Designing a nanobody against a putative bacterial nucleotidyltransferase

Target nucleotidyltransferase: MKLKNIEIPVDQISALCQQWHISKLSLFGSVLRDDFSPTSDIDILVEFESGFTPSFFKLYQIQEELSALFDNRPIDLITTKFLNQRIRDRVLATAKVFYVAT

Starting nanobody, numbered sequentially along the chain: QVQLQESGGGLVQAGGSLRLSCTTSGFTSNILSVSWFRQAPGEEREFVGAIWREDGPTDYADSVKGRFTISRDNAKNTFYLQMNSLKTEDTAVYYCAAQSRRGDGITVKDVYTYWGQGTQVTVSS

The two are predicted to dock like this:
């Protein structure tokens, strides 16, 4: 799938999400806007399937695997556990979903 | 500043039990989770398990599943590692580590890890 700023490897993202029990993956931030640059990080929000809460060690590994899928571009990984209600609502209002578990 | 202090280590016979404590201090509401690691002489530090402050335990290393349980005290910034059915191969220095958000950052990169000094656990045959 192509966005204005980058190509999204949706099949590889789907495989990674299945491996890590991610129920939903979204992009947000500058990658969806005109101020995205060659040095910008890619902001990614993930939710996990019930019963599959990873440790921070595993979250770091997921972040590095996502970076590899985007040609080693730095990833700013966020999980809903880091967000209060107000920040979550703001992020979700502008996020674009690329994976939902069936 | 966040400080971590492990306690409860010691000498125990194989098949026995021991409970380690990790006490956090420094008035931080930013502690997101606590992890336990261990290191035997000449070995690399090995992940044992972790607990999210708000949600409870995550996963455990395969070598300790069913024998070790991580928990927390509802009223305190204290985290526990209950070790049951101990084996001689569980002999190691055990470390707690706290994952804490620095400032107002919300990403995995914004999480800082603080390490305790470790407590020795020795399991005799």
């Amino acid at each position: 799938m192509k966005l204005k700023n980058i190509e999204i490897p949706v099949d590889q993202i789907s495989a990674l999400c299945q491996q890590w029990h991610i129920s939903k993956l979204s992009l947000f931030g500058s990658v969806l806007r005109d101020d995205f640059s060659p040095t910008s990080d890619i902001d990614i929000l993930v939710e996990f399937e019930s019963g599959f809460t990873p440790s921070f060690f595993k979250l770091y590994q997921i972040q590095e695997e996502l970076s590899a899928l985007f040609d080693n571009r730095p990833i700013d990984l966020i999980t809903t556990k880091f967000l209060n209600q107000r920040i979550r609502d703001r992020v979700l209002a502008t996020a674009k979903v690329f994976y939902v578990a069936t | 500043q966040v400080q971590l202090q492990e306690s409860g280590g010691g000498l125990v016979q194989a098949g026995g039990s021991l409970r380690l404590s990790c006490t956090t201090s420094g008035f931080t509401s930013n502690i997101l989770s606590v992890s336990w690691f261990r290191q035997a002489p000449g070995e690399e530090r090995e992940f044992v398990g972790a607990i999210w402050r708000e949600d409870g335990p995550t996963d455990y290393a395969d070598s300790v599943k069913g024998r070790f349980t991580i928990s927390r005290d509802n009223a305190k910034n204290t985290f526990y590692l209950q070790m049951n059915s101990l084996k001689t191969e569980d002999t190691a220095v055990y470390y707690c580590a706290a994952q804490s958000r620095r400032g107002d950052g919300i990403t995995v990169k914004d999480v800082y890890t603080y390490w305790g000094q470790g407590t020795q656990v020795t399991v005799s045959s």

All structures and binding effects here are computed predictions, not experimental measurements.

1. Problem: Give me a call on Trp52→Phe/Asp55→Ile/Gln99→Glu: keep, cut, or indifferent? In CDR2, Trp52 touches target Thr53, Leu59, Lys81 and Phe82 and hydrogen-bonds to the Pro54 backbone, while Asp55 salt-bridges target Lys81. CDR3's Gln99 meets target Phe56. Solution: Indifferent; predicted binding is flat, so the starting design remains the parent sequence. Phe52 lies along target residues 53–56 and Phe82, and Glu99 still meets Phe56. The new packing may offset the lost hydrogen bond and salt bridge.

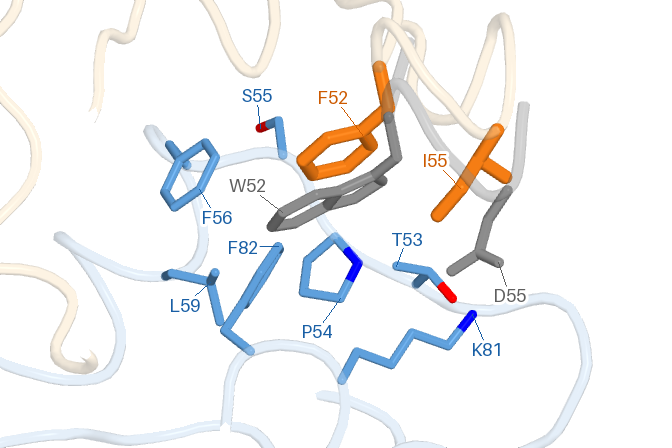
Trp52→Phe/Asp55→Ile near target Pro54, Lys81 and Phe82, with old side chains gray, new ones orange and target residues blue. Here and below, any dashes link polar atoms that lie close in one sampled model; the text goes by what most predictions agree on, which may be fewer bonds.

2. Problem: How does Asp59→Glu/Lys109→Ser look for binding? CDR2's Asp59 salt-bridges target Lys58, and CDR3's Lys109 pairs with target Asp41 and Asp76. Solution: Unremarkable, with predicted binding about unchanged; neither substitution is kept. Ser109 loses the salt bridges, while Glu59 retains its own and adds a hydrogen bond to the target's Ser55 backbone, perhaps compensating.

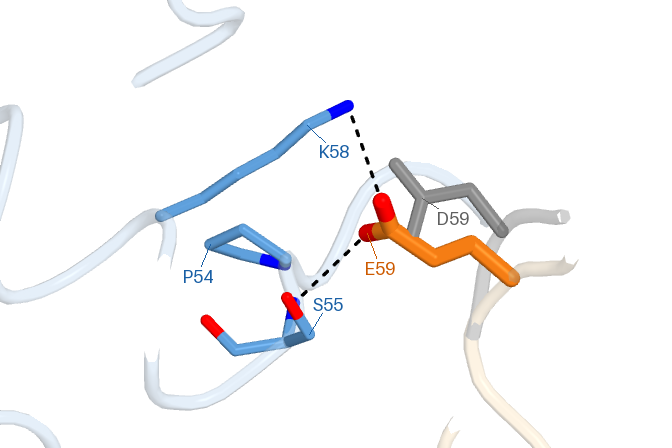
Asp59→Glu beside target Pro54, Ser55 and Lys58.

3. Problem: What's the likely effect of Trp52→Glu/Gln99→Glu? Trp52 lies against target Leu59 and Phe82, and Gln99 against target Phe56. Solution: Likely a loss in binding, with no reliable modelled pose. Since variant 1 tolerates Glu99, suspicion falls on replacing the ring at 52 with a charge.

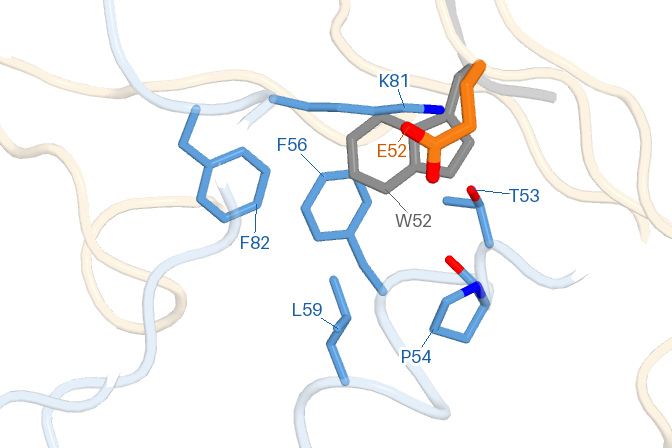
Trp52→Glu among target Thr53, Leu59, Lys81 and Phe82.

4. Problem: Keep, cut, or indifferent on Ser33→Asp/Ala50→Ser/Thr107→Tyr? CDR1's Ser33 grazes target Phe56, CDR2's Ala50 grazes target Ser55, and CDR3's Thr107 rests on the target's strand at Asp76 and Ile78. Solution: Cut; predicted binding worsens sharply. The pose is uncertain, but tyrosine may crowd the strand, or aspartate may sit badly beside Phe56.

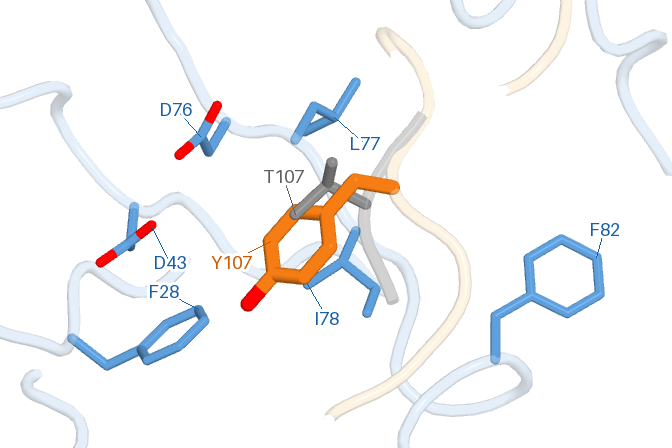
Thr107→Tyr near target Asp76, Leu77 and Ile78.

5. Problem: How does Thr107→Val/Lys109→Arg look? Both original residues contact target Asp76, and Lys109 also hydrogen-bonds to the target's Ile75 backbone. Solution: Very poor; predicted binding deteriorates greatly, and no dependable contacts emerge to explain it. Valine removes a hydroxyl and arginine adds bulk, either of which might disturb this polar patch.

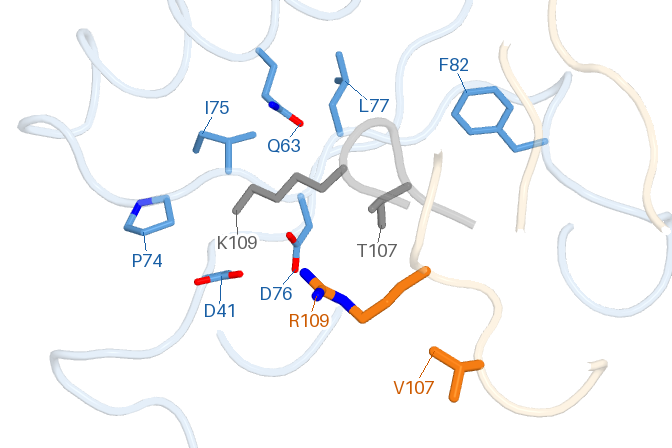
Thr107→Val/Lys109→Arg overlaid on the parent's pose, near target Asp41, Ile75 and Asp76.

6. Problem: What's the likely effect of Ile106→Glu/Val108→Tyr/Val111→Tyr, all in CDR3? Ile106 touches target Ile78 and Ile87, and Val111 touches target Phe56. Val108 nestles among target Tyr60, Gln63, Leu77 and Phe82, pairing backbones with Leu77. Solution: Likely a loss in binding. The model cannot place this variant securely; a charge against isoleucines, or large rings in valine-sized spaces, could be responsible.

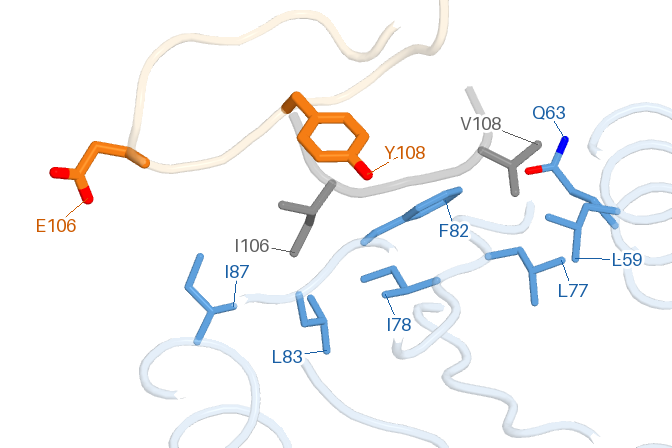
Ile106→Glu/Val108→Tyr overlaid on the parent's pose, near target Leu77, Ile78 and Ile87.

7. Problem: Give me a call on Ile106→Met/Val108→Ser. Ile106 and Val108 cover the target's strand at Ile78 and Leu77, respectively. Solution: Cut; predicted binding is far worse. The geometry is unresolved, but methionine stays hydrophobic, so the small, polar serine is the likelier cause.

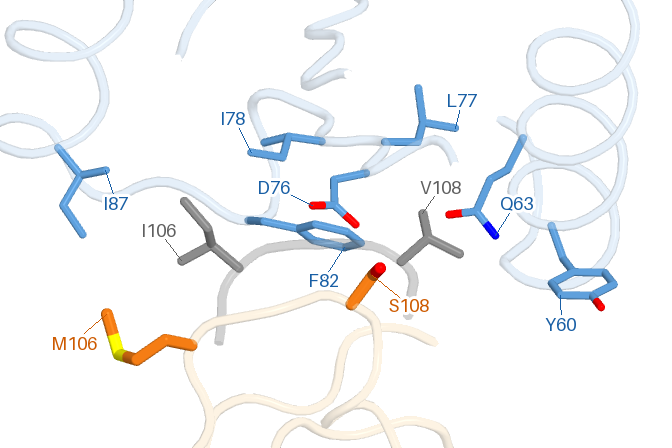
Ile106→Met/Val108→Ser overlaid on the parent's pose, near target Tyr60, Leu77 and Ile78.

8. Problem: How does Ile106→Glu/Val111→Ile look? Ile106 leans on target Ile78 and Ile87, and Val111 on target Phe56. Solution: Poor; predicted binding deteriorates, without a trustworthy pose. Glu106 recurs from variant 6, suggesting that this greasy patch disfavors a carboxylate, though that substitution is not tested alone.

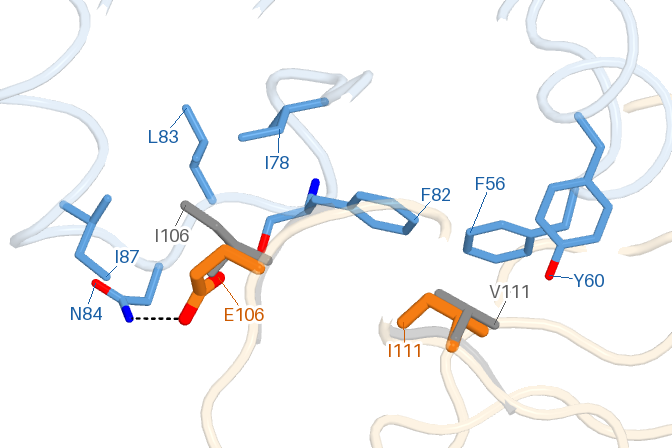
Ile106→Glu/Val111→Ile near target Phe56, Ile78 and Ile87.

9. Problem: What's the likely effect of Ser33→Trp/Trp52→Met/Lys109→Val? Ser33 skims target Phe56, Trp52 contacts the target's Thr53 and Phe82 loops, and Lys109 bridges target Asp41 and Asp76. Solution: Likely a large loss in binding. With no settled complex to inspect, crowding at 33, the missing ring at 52 and the lost charge at 109 all remain possible causes.

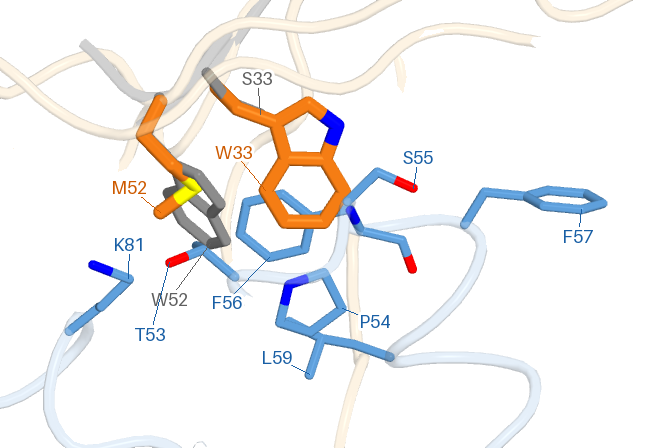
Ser33→Trp/Trp52→Met overlaid on the parent's pose, near target Pro54, Phe56 and Leu59.

10. Problem: Keep, cut, or indifferent on Ser33→Leu/Asp55→Ser/Thr58→Ser? Ser33 borders target Phe56, Asp55 pairs with target Lys81, and CDR2's Thr58 lines target residues 53–55. Solution: Cut; predicted binding worsens. Placement is doubtful, but leucine may be too large, and the serines may give up useful CDR2 contacts.

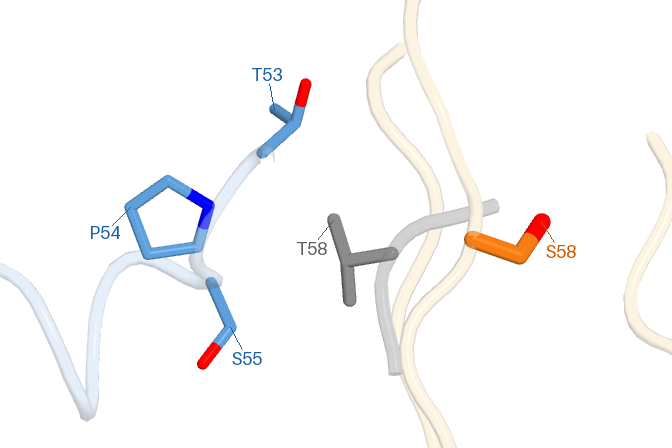
Thr58→Ser overlaid on the parent's pose, beside target Thr53, Pro54 and Ser55.

11. Problem: How does Ser33→Ala/Thr107→Ser look? Ser33 hardly reaches target Phe56, while Thr107 sits against target Asp76 and Ile78. Solution: Promising: predicted binding improves, and this becomes the parent sequence. Ala33 now packs against Phe56, and Ser107 hydrogen-bonds to Asp76 while still touching Ile78. Binder Arg101 gains a hydrogen bond to the target's Phe82 backbone. A methyl plausibly suits the ring, and a less hindered hydroxyl the carboxylate; either could drive the gain.

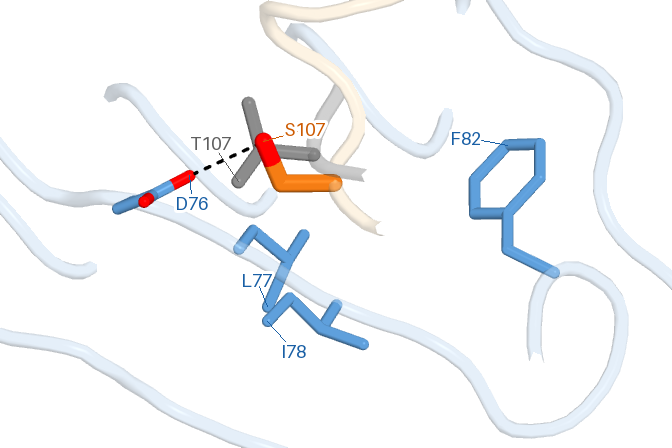
Thr107→Ser beside target Asp76, Leu77 and Ile78.

12. Problem: What's the likely effect of Leu32→Tyr/Trp52→Thr/Asp59→Gln? CDR1's Leu32 and CDR2's Trp52 both touch target Phe56 and Phe82 in this parent, and Asp59 bonds with target Ser55 and Lys58. Solution: Likely a large loss in binding, with no convincing pose. Shrinking 52, enlarging 32 or neutralizing 59 could each undo those contacts.

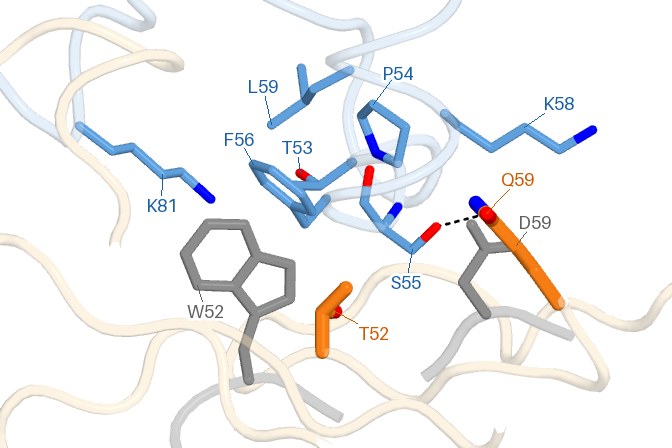
Trp52→Thr/Asp59→Gln near target Ser55, Phe56 and Lys58.

13. Problem: Give me a call on Pro57→Ala/Gln99→Glu. CDR2's Pro57 touches target Thr53, and Gln99 touches target Phe56. Solution: Keep; predicted binding improves, and both substitutions join the parent sequence. The new residues retain those partners, while the backbones of binder Thr58 and Tyr60 gain hydrogen bonds to target Thr53 and Lys58, respectively. Removing proline may let CDR2 settle better, although Glu99 could also contribute.

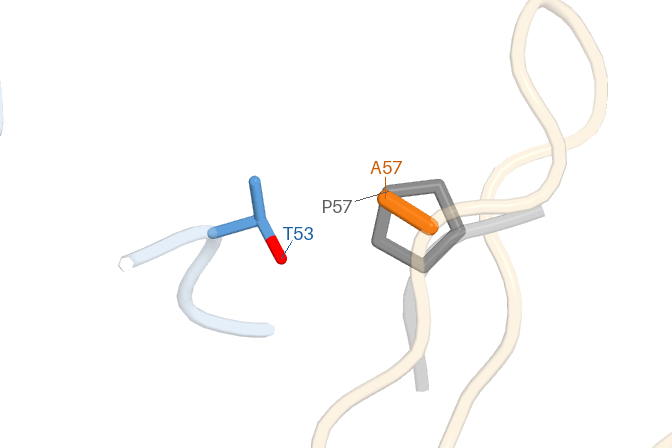
Pro57→Ala beside target Thr53.

14. Problem: How does Ile106→Met/Lys109→Arg look? Ile106 contacts target Ile78, Leu83 and Ile87, and Lys109 salt-bridges target Asp41 and Asp76. Solution: Unremarkable, with predicted binding essentially unchanged; the parent sequence stays. Methionine covers the same patch and arginine keeps the salt bridges, so conserved chemistry seems sufficient. This points toward Val107 and Ser108 as the trouble in variants 5 and 7, although their parent differs.

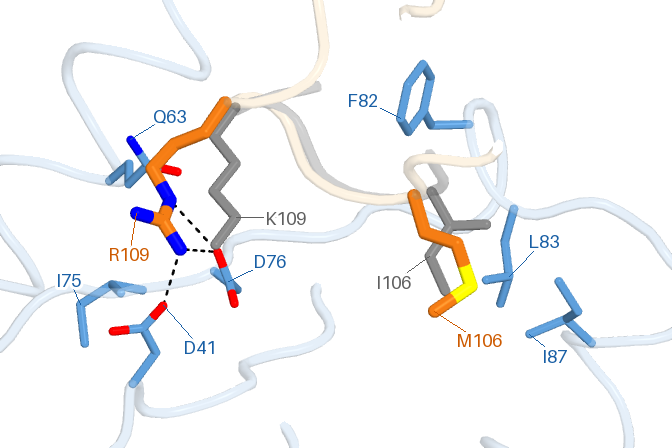
Ile106→Met/Lys109→Arg near target Asp41, Asp76, Leu83 and Ile87.

15. Problem: What's the likely effect of the reversions Glu99→Gln/Ser107→Thr? Glu99 touches target Phe56, and Ser107 here hydrogen-bonds to the target's Leu77 backbone. Solution: Likely a loss in binding. Gln99 still meets Phe56, but Thr107 trades the hydrogen bond for contact with target Ile78, and the backbone bonds gained in variant 13 disappear. These missing bonds may explain the loss, with neither reversion singled out.

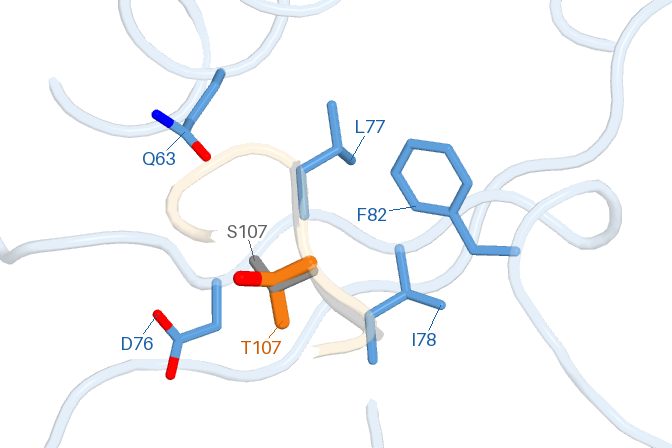
Ser107→Thr beside target Asp76, Leu77 and Ile78.

16. Problem: Keep, cut, or indifferent on Trp52→Phe/Val111→Ile/Tyr112→Glu? Trp52 touches target Phe56, Leu59 and Lys81 and hydrogen-bonds to the Pro54 backbone. Val111 meets target Phe56 and Phe82, while CDR3's Tyr112 has no lasting target partner. Solution: Keep; predicted binding improves. Phe52 spreads across target residues 53–56, Lys81 and Phe82, Ile111 touches Phe56, and Glu112 makes no consistent contact. Better hydrophobic fit is plausible, but Phe52 also appears in the neutral variant 1, and the contacts do not reveal which substitution helps.

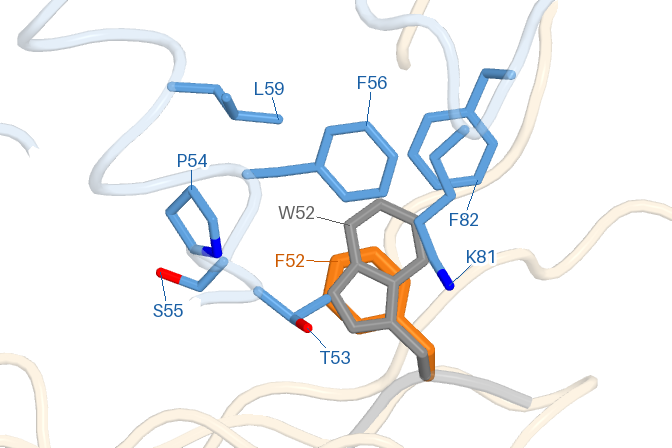
Trp52→Phe among target Pro54, Phe56, Lys81 and Phe82.

Variant 16 is the best design overall and is predicted to bind far better than the start. It carries Ser33→Ala/Trp52→Phe/Pro57→Ala/Gln99→Glu/Thr107→Ser/Val111→Ile/Tyr112→Glu.

Final nanobody: QVQLQESGGGLVQAGGSLRLSCTTSGFTSNILAVSWFRQAPGEEREFVGAIFREDGATDYADSVKGRFTISRDNAKNTFYLQMNSLKTEDTAVYYCAAESRRGDGISVKDIETYWGQGTQVTVSS

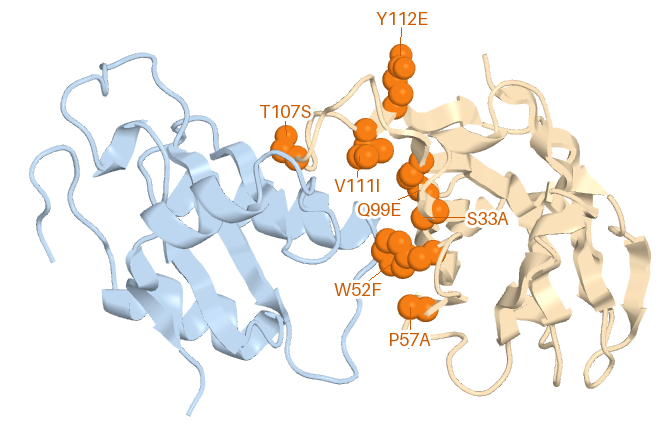
The final complex, with the target pale blue, the binder pale orange and side chains that differ from the start as orange spheres.

What does this target want from a binder? Around target Phe56, the predictions favor a largely nonpolar surround of binder Leu32, a small Ala33, an aromatic residue at 52 and Ile111, with Glu99 alongside. Framework Phe37 and Phe47 cover the target's neighboring Phe57. In CDR2, the favored design places alanine at 57 and acids at 55 and 59, facing target Lys81 and Lys58.

Along the target's Asp76–Ile78 strand, the predictions favor a hydrophobic residue at binder position 106, a hydrogen-bonding serine at 107 and valine at 108, its backbone paired with target Leu77. Lysine or arginine at 109 complements target Asp41 and Asp76, though serine is tolerated alongside Glu59.

Because the substitutions come in groups, what to avoid is an inference: the predictions disfavor variants with a nonaromatic residue at 52, bulk or charge at 33, an acid at 106, valine or tyrosine at 107, or serine or tyrosine at 108.